# Reading a minibinder's interface with a bacterial DNA protection protein

The binder covered a mostly helical patch on the target, a bacterial DNA starvation/stationary phase protection protein. On this surface, acidic side chains surrounded a proline and several isoleucines, with an arginine toward one edge.

Target sequence: MSLQLKRSIVPDATREKTVAILQGCLVDLLDLALQGKQAHWNLLGTRFRSVHLQLDEIIDAARMASDEVAERIVTLGRAADGRAAEIAGSTRLEKFPGGLLSVDDAISHYSDRLAKTIEGLRSGISQLGELDPISEDLLIGISAGLEKHLWMMQAQEV

Starting binder, 63 residues: MRFTEEEVERMVTRKARYYARQGLSEDEADAKLAAFLERFGIPNPPYYRRRFREEFRRARAAQ

Computed backbone of the complex, before any changes:
Amino acid sequence: MSLQLKRSIVPDATREKTVAILQGCLVDLLDLALQGKQAHWNLLGTRFRSVHLQLDEIIDAARMASDEVAERIVTLGRAADGRAAEIAGSTRLEKFPGGLLSVDDAISHYSDRLAKTIEGLRSGISQLGELDPISEDLLIGISAGLEKHLWMMQAQEV
Amino acid sequence: MRFTEEEVERMVTRKARYYARQGLSEDEADAKLAAFLERFGIPNPPYYRRRFREEFRRARAAQ
């Protein structure tokens, strides 16, 4: 006997498309948090403490956003997939550099990943408007928060 | 699909701010909102379109 929610809140075709879009964003948000921790641990240089703490703020935002997206997927009657193998296989983010990382490189590389994550969110927003306005609204809220984080991060590149 | 008044108000406000950030003209943004209201059968379109334009203008002025 397969487990499933008994009550549907959206049509089946809408559900599958909505879930696919949300799952892609979930993977990126989880990877963004993982890459943020990678940078956070390996950061060296001037402005170390401020960027070190800033990365944790962004990591927390990405983790909270991922939980909201995952819970929306389950609310729509599908399993969310946040397993490490799924993240590695499906992330839209470029692989983050290994090893010790200068502050300037951390700012540059992580800003790129923030921007890519936001691009995925905006693509989802564009598609969800005709499918599931609740999911669209969720991604709009997440995008607004991450866009502010990107601004604050990349402003340090001048 | 049915939404509470609170949900619609939030969606309208967030769409207004989002479209303003995307650089849409007010008329382009309003057309998108009107299509949304029609597609999902949201009652009282004149009220929500007026609320939307107010919020859009406010968001654009803050840029």

Helix 1 of the binder faced the target stretch from Arg122 to Glu147, while helix 2 met target Glu130 and Pro133. Binder Phe3, in the N-terminal loop, rested against target Pro133 and Ile134.

All structures and binding effects here were computed, and only experiments could confirm them. At each step, a script made substitutions in the current lead, the best binder so far, and the variant was compared with that lead.

## 1. p.Lys15Arg and p.Arg39Glu

With p.Lys15Arg and p.Arg39Glu, the binder was predicted to bind much worse. In helix 1, Lys15 had formed a salt bridge with target Glu136. In helix 2, Arg39 had lain against target Glu130 and hydrogen-bonded to its backbone. The variant could not be placed reliably on the target. Repulsion between the new glutamate and Glu130 was a plausible cause, although neither substitution was tested alone.

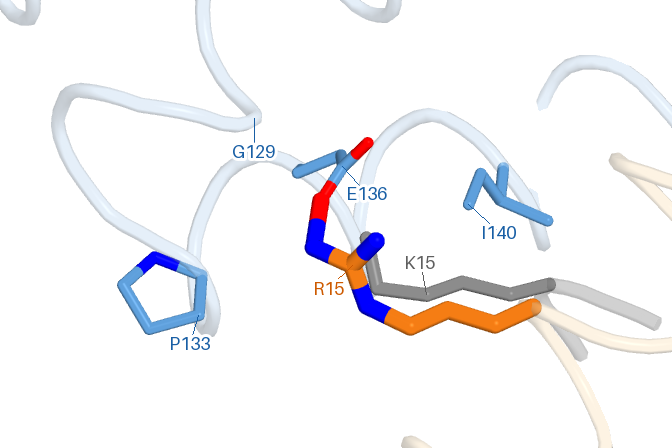
The p.Lys15Arg site near target Pro133 and Glu136, with the old side chain gray, the new one orange and target residues blue. The close-ups each come from a single predicted structure, whose polar contacts are dashed; the text goes by what most predictions agree on, which may be fewer bonds.

## 2. p.Arg10Ile

The helix 1 substitution p.Arg10Ile made binding far less likely, by the model. Binder Arg10 had paired with target Asp137, and no dependable complex emerged with isoleucine. Besides removing a charge, isoleucine brought a bulky branch close to the backbone, so this result did not establish that the salt bridge itself was needed.

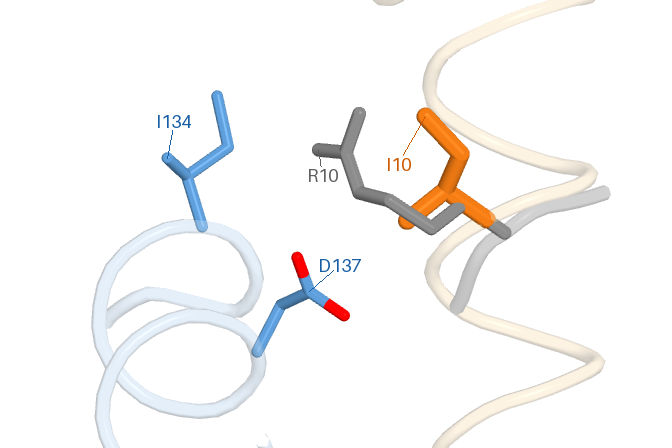
The p.Arg10Ile site beside target Ile134 and Asp137.

## 3. p.Arg14Leu and p.Lys15Ala

Together, p.Arg14Leu and p.Lys15Ala were expected to reduce affinity sharply. Binder Arg14 had made a salt bridge and a backbone hydrogen bond with target Asp137, and had touched target Ile140. Binder Lys15 had paired with target Glu136. The variant's position was uncertain, probably because helix 1 had lost two positive charges facing adjacent carboxylates. Their separate contributions remained unknown.

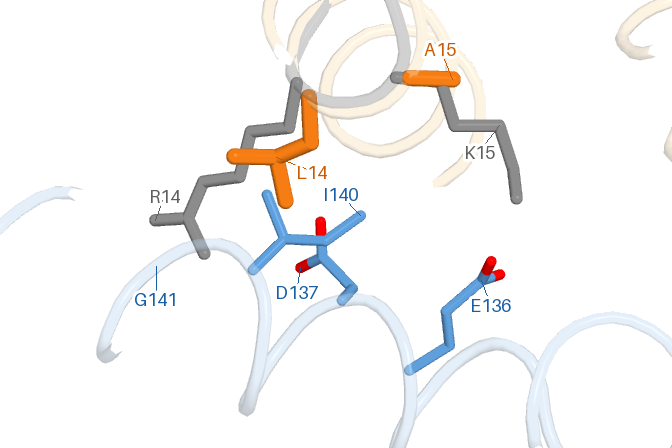
The p.Arg14Leu and p.Lys15Ala variant laid onto the earlier design's pose, near target Glu136, Asp137 and Ile140.

## 4. p.Phe36Arg

Predicted binding fell steeply with p.Phe36Arg. In helix 2, binder Phe36 had rested on target Pro133, and arginine yielded no trustworthy arrangement. Aromatic faces associate well with proline rings, and a flexible, charged side chain was probably a poor replacement despite the acidic surroundings.

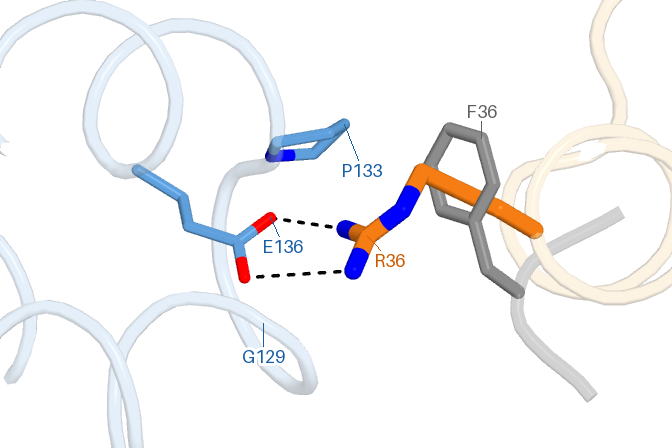
The p.Phe36Arg site with target Gly129, Pro133 and Glu136.

## 5. p.Phe36Tyr

The p.Phe36Tyr variant was far less likely to bind, by the model. Tyrosine retained the ring with which binder Phe36 had met target Pro133, yet the complex could not be modelled with confidence. Aromatic character alone was therefore insufficient. The added hydroxyl may have lacked room or a hydrogen-bonding partner.

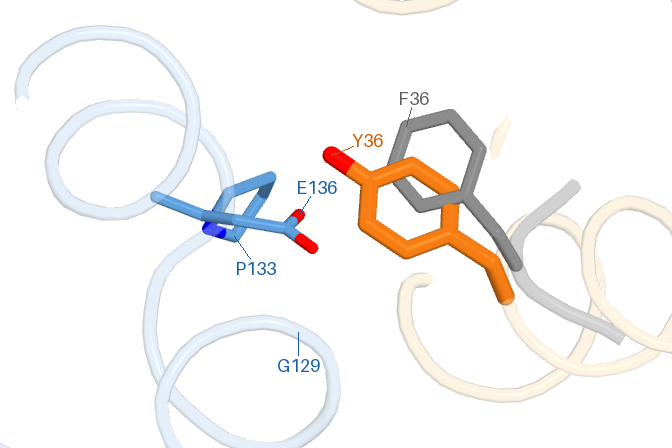
The p.Phe36Tyr site with target Gly129, Pro133 and Glu136.

## 6. p.Phe40Trp

With p.Phe40Trp in helix 2, the design was predicted to bind better and became the current lead. Binder Phe40 had contacted target Glu130 and Pro133. Tryptophan kept both contacts, reached target Leu131 and added a hydrogen bond to the backbone of target Gly129. Its indole offers a broader face than phenylalanine and an NH donor, either of which could have explained the gain.

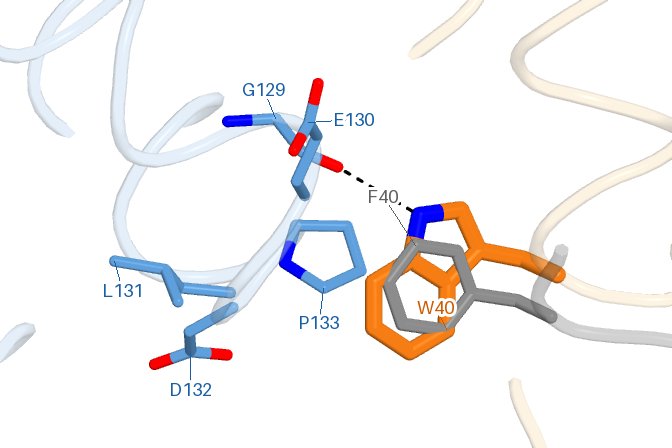
The p.Phe40Trp site alongside target residues Gly129 through Pro133.

## 7. p.Met1Arg and p.Trp40Lys

Combining p.Met1Arg with p.Trp40Lys was expected to reduce affinity greatly. In the lead, Met1 of the binder's N-terminal loop touched target Pro133, while binder Trp40 spanned target Gly129, Glu130, Leu131 and Pro133. No convincing docking survived. Both substitutions exchanged largely nonpolar contacts around the proline for charged groups, and either could have been responsible.

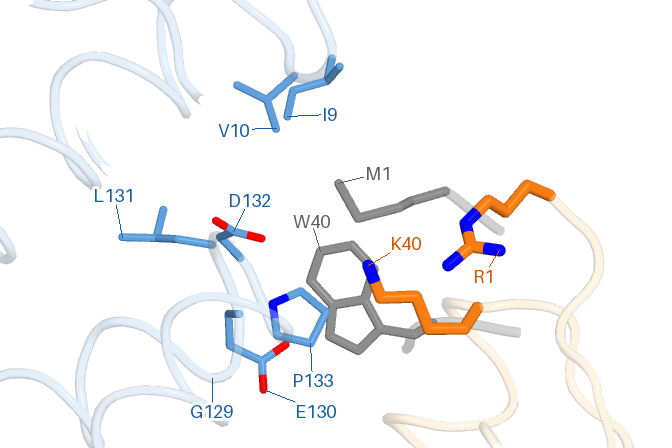
The p.Met1Arg and p.Trp40Lys sites near target Val10, Glu130 and Pro133.

## 8. p.Tyr18Arg

The binder carrying p.Tyr18Arg was predicted to bind much worse. Tyr18, in helix 1, had nestled against target Arg122, Ile125 and Ile140. With arginine, the model found no reliable placement. The substitution probably removed a useful cover for the two isoleucines while bringing a positive charge near Arg122.

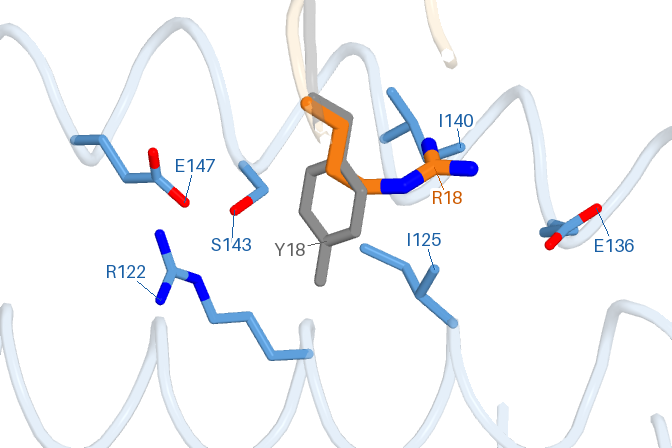
The p.Tyr18Arg variant laid onto the earlier design's pose, near target Arg122, Ile125 and Ile140.

## 9. p.Tyr18Phe and p.Arg21Asn

By the model, p.Tyr18Phe with p.Arg21Asn made binding much less likely. Binder Phe18 preserved the tyrosine's contacts with target Arg122, Ile125 and Ile140. Farther along helix 1, Arg21 had lain against target Ala144 and formed a salt bridge with target Glu147, whereas the shorter, neutral asparagine only grazed Glu147. This pointed toward position 21, although a role for the tyrosine hydroxyl could not be excluded.

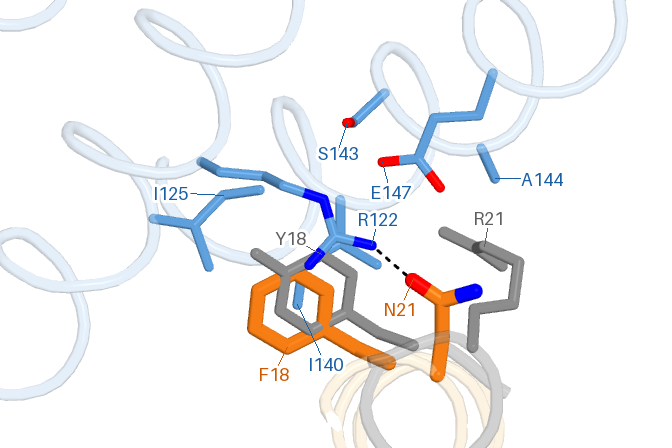
The p.Tyr18Phe and p.Arg21Asn sites with target Arg122, Ile125, Ile140, Ala144 and Glu147.

## 10. p.Arg10Gly and p.Gln22Leu

The helix 1 pair p.Arg10Gly and p.Gln22Leu was expected to enhance affinity, and both were carried forward. Binder Gln22 had only brushed target Arg122, while leucine settled against it, perhaps using the nonpolar part of the arginine's side chain. Binder Gly10 gave up the salt bridge and scarcely reached target Asp137, and binder Arg14 lost its hydrogen bond to that residue's backbone.

Neither substitution could be credited alone, but the Arg10 salt bridge was dispensable in this background. The setback in step 2 may therefore have reflected isoleucine's shape, or the absence of Trp40 and Leu22 at that stage.

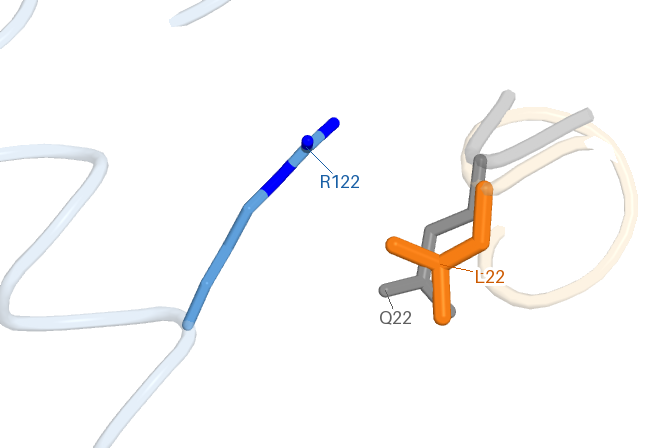
The p.Gln22Leu site beside target Arg122.

## 11. p.Lys15Arg and p.Tyr18Arg

A large loss of affinity was predicted for p.Lys15Arg with p.Tyr18Arg. Binder Lys15 had paired with target Glu136, and binder Tyr18 had covered target Arg122, Ile125 and Ile140. The variant had no well-defined position on the target. Since p.Tyr18Arg alone had done similar damage in step 8, it could have accounted for this result, leaving the effect of arginine at 15 unresolved.

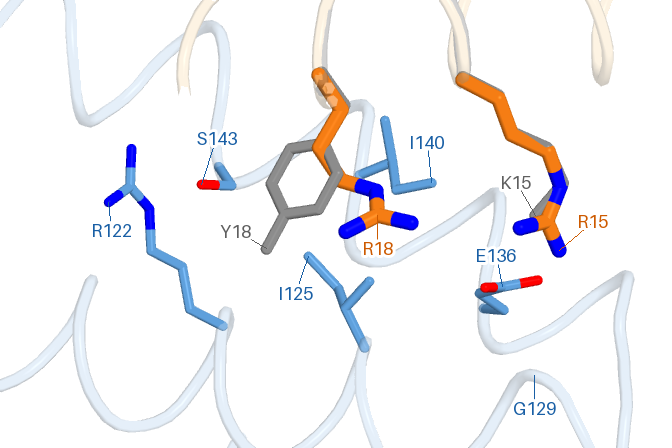
The p.Lys15Arg and p.Tyr18Arg variant laid onto the earlier design's pose, near target Arg122, Ile125, Glu136 and Ile140.

## 12. p.Thr13Ala

Predicted binding was essentially unchanged by p.Thr13Ala, and the lead kept its threonine. Neither side chain at this helix 1 position made lasting contact with the target. Alanine generally favors helices, but any such benefit did not show here.

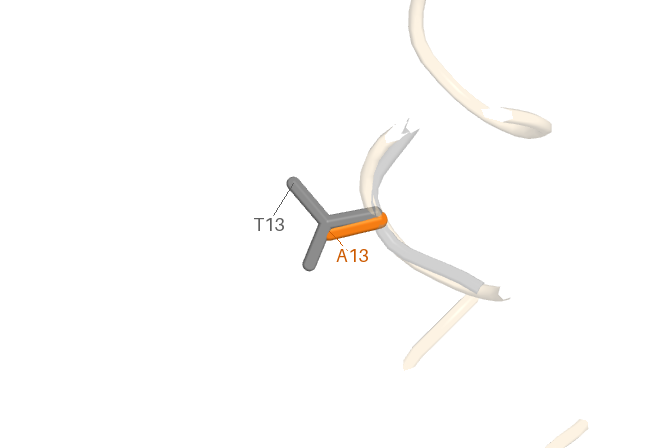
The p.Thr13Ala site, with no target residue close enough to be drawn.

## 13. p.Thr4Ser and p.Ala20Val

With p.Thr4Ser and p.Ala20Val, the design was more likely to bind, by the model, and took over as the current lead. Neither binder position 4, in the N-terminal loop, nor 20, in helix 1, touched the target consistently before or after. Elsewhere, binder Arg21 gained a hydrogen bond to target Ser143, and binder Leu22 lost its contact with target Arg122. A small shift of helix 1 was possible, but the contacts did not reveal which substitution helped or how.

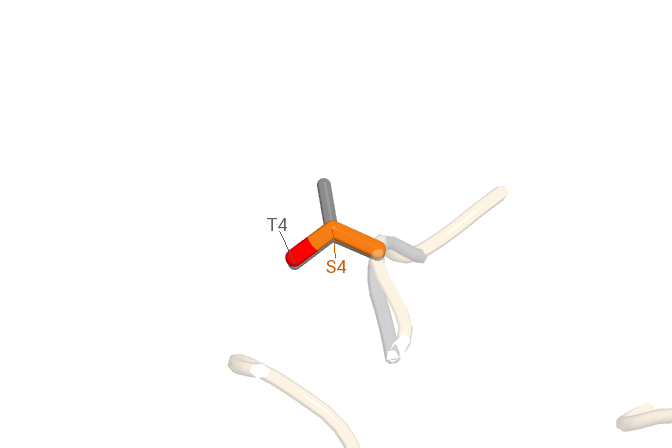
The p.Thr4Ser site, with no target residue near enough to be drawn.

## 14. p.Phe36Leu

Introducing p.Phe36Leu was expected to reduce affinity severely. The contact between binder Phe36 and target Pro133 gave way to an uncertain complex. Leucine is hydrophobic but lacks a flat ring. Taken with the arginine and tyrosine variants, this suggested that the site depended on phenylalanine's particular shape and nonpolar character, whether for meeting the target or supporting the binder's fold.

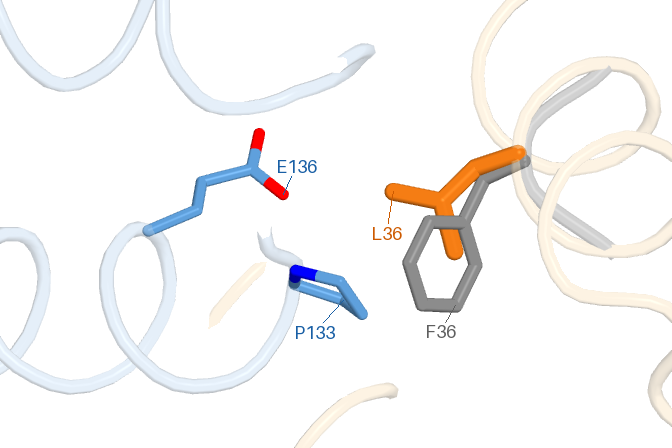
The p.Phe36Leu variant laid onto the earlier design's pose, beside target Pro133 and Glu136.

## 15. p.Met11Val and p.Trp40Lys

The variant with p.Met11Val and p.Trp40Lys was predicted to bind far worse. In helix 1, Met11 had leaned against target Asp137, while binder Trp40 had supplied its broad contact and the hydrogen bond to target Gly129. No credible binding geometry remained. Lysine at 40 had also featured in step 7, which made the loss of the indole a likely cause, although the shorter, branched valine could have contributed.

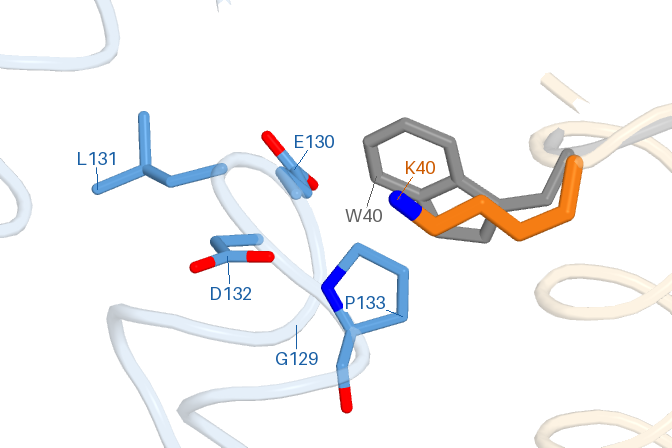
The p.Trp40Lys site, with the variant laid onto the earlier design's pose, alongside target Gly129 through Pro133.

## 16. p.Leu33Val

The p.Leu33Val variant was about as likely to bind as the lead, by the model, and was not retained. Neither residue at this helix 2 position engaged the target steadily. Binder Phe36 lost its contact with target Pro133, a hint that the phenylalanine mattered for more than that one contact.

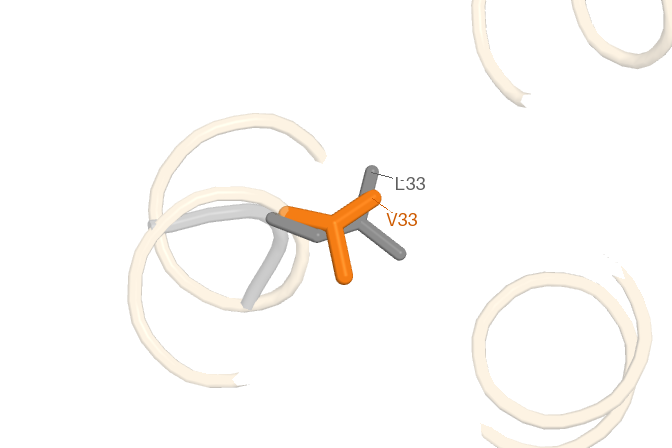
The p.Leu33Val site, with no target residue within drawing range.

## The resulting design and what the target favored

The best design was the lead from step 13, carrying p.Thr4Ser, p.Arg10Gly, p.Ala20Val, p.Gln22Leu and p.Phe40Trp. It was predicted to bind far better than the starting binder, and its interface was modelled with confidence.

Final binder: MRFSEEEVEGMVTRKARYYVRLGLSEDEADAKLAAFLERWGIPNPPYYRRRFREEFRRARAAQ

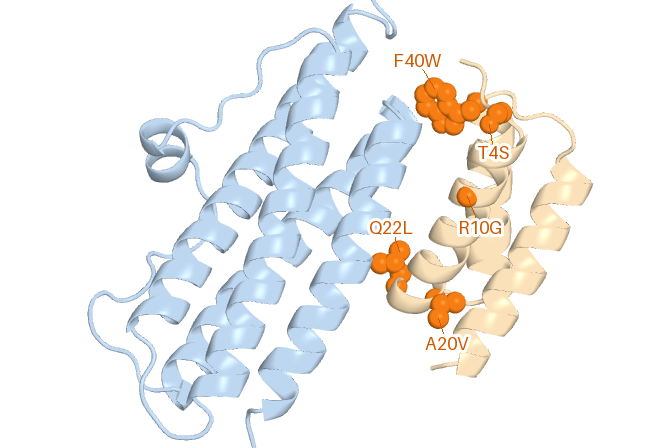
The whole final complex, with the target pale blue, the binder pale orange and side chains that differ from the start as orange spheres.

The predictions favored nonpolar side chains around target Pro133. Binder position 36 did best with phenylalanine, and position 40 with tryptophan, which also hydrogen-bonded to the backbone of target Gly129. Binder Met1 and Phe3 completed this cluster, although their individual contributions were not isolated. At binder position 18, the predictions favored keeping an aromatic ring over target Ile125 and Ile140.

Around these contacts, the favored designs kept long, basic side chains facing target acids: binder Arg14 with Asp137, Lys15 with Glu136, Arg21 with Glu147 and Arg39 against Glu130. That evidence came from paired substitutions, and binder Arg21 also sat near the like charge of target Arg122. Not every salt bridge was needed, since the best design had glycine at 10.

The predictions argued against arginine at binder position 18, isoleucine at 10, and arginine, tyrosine or leucine at 36. Less directly, they disfavored lysine at 40, glutamate at 39 and removing the positive charges at 14, 15 and 21.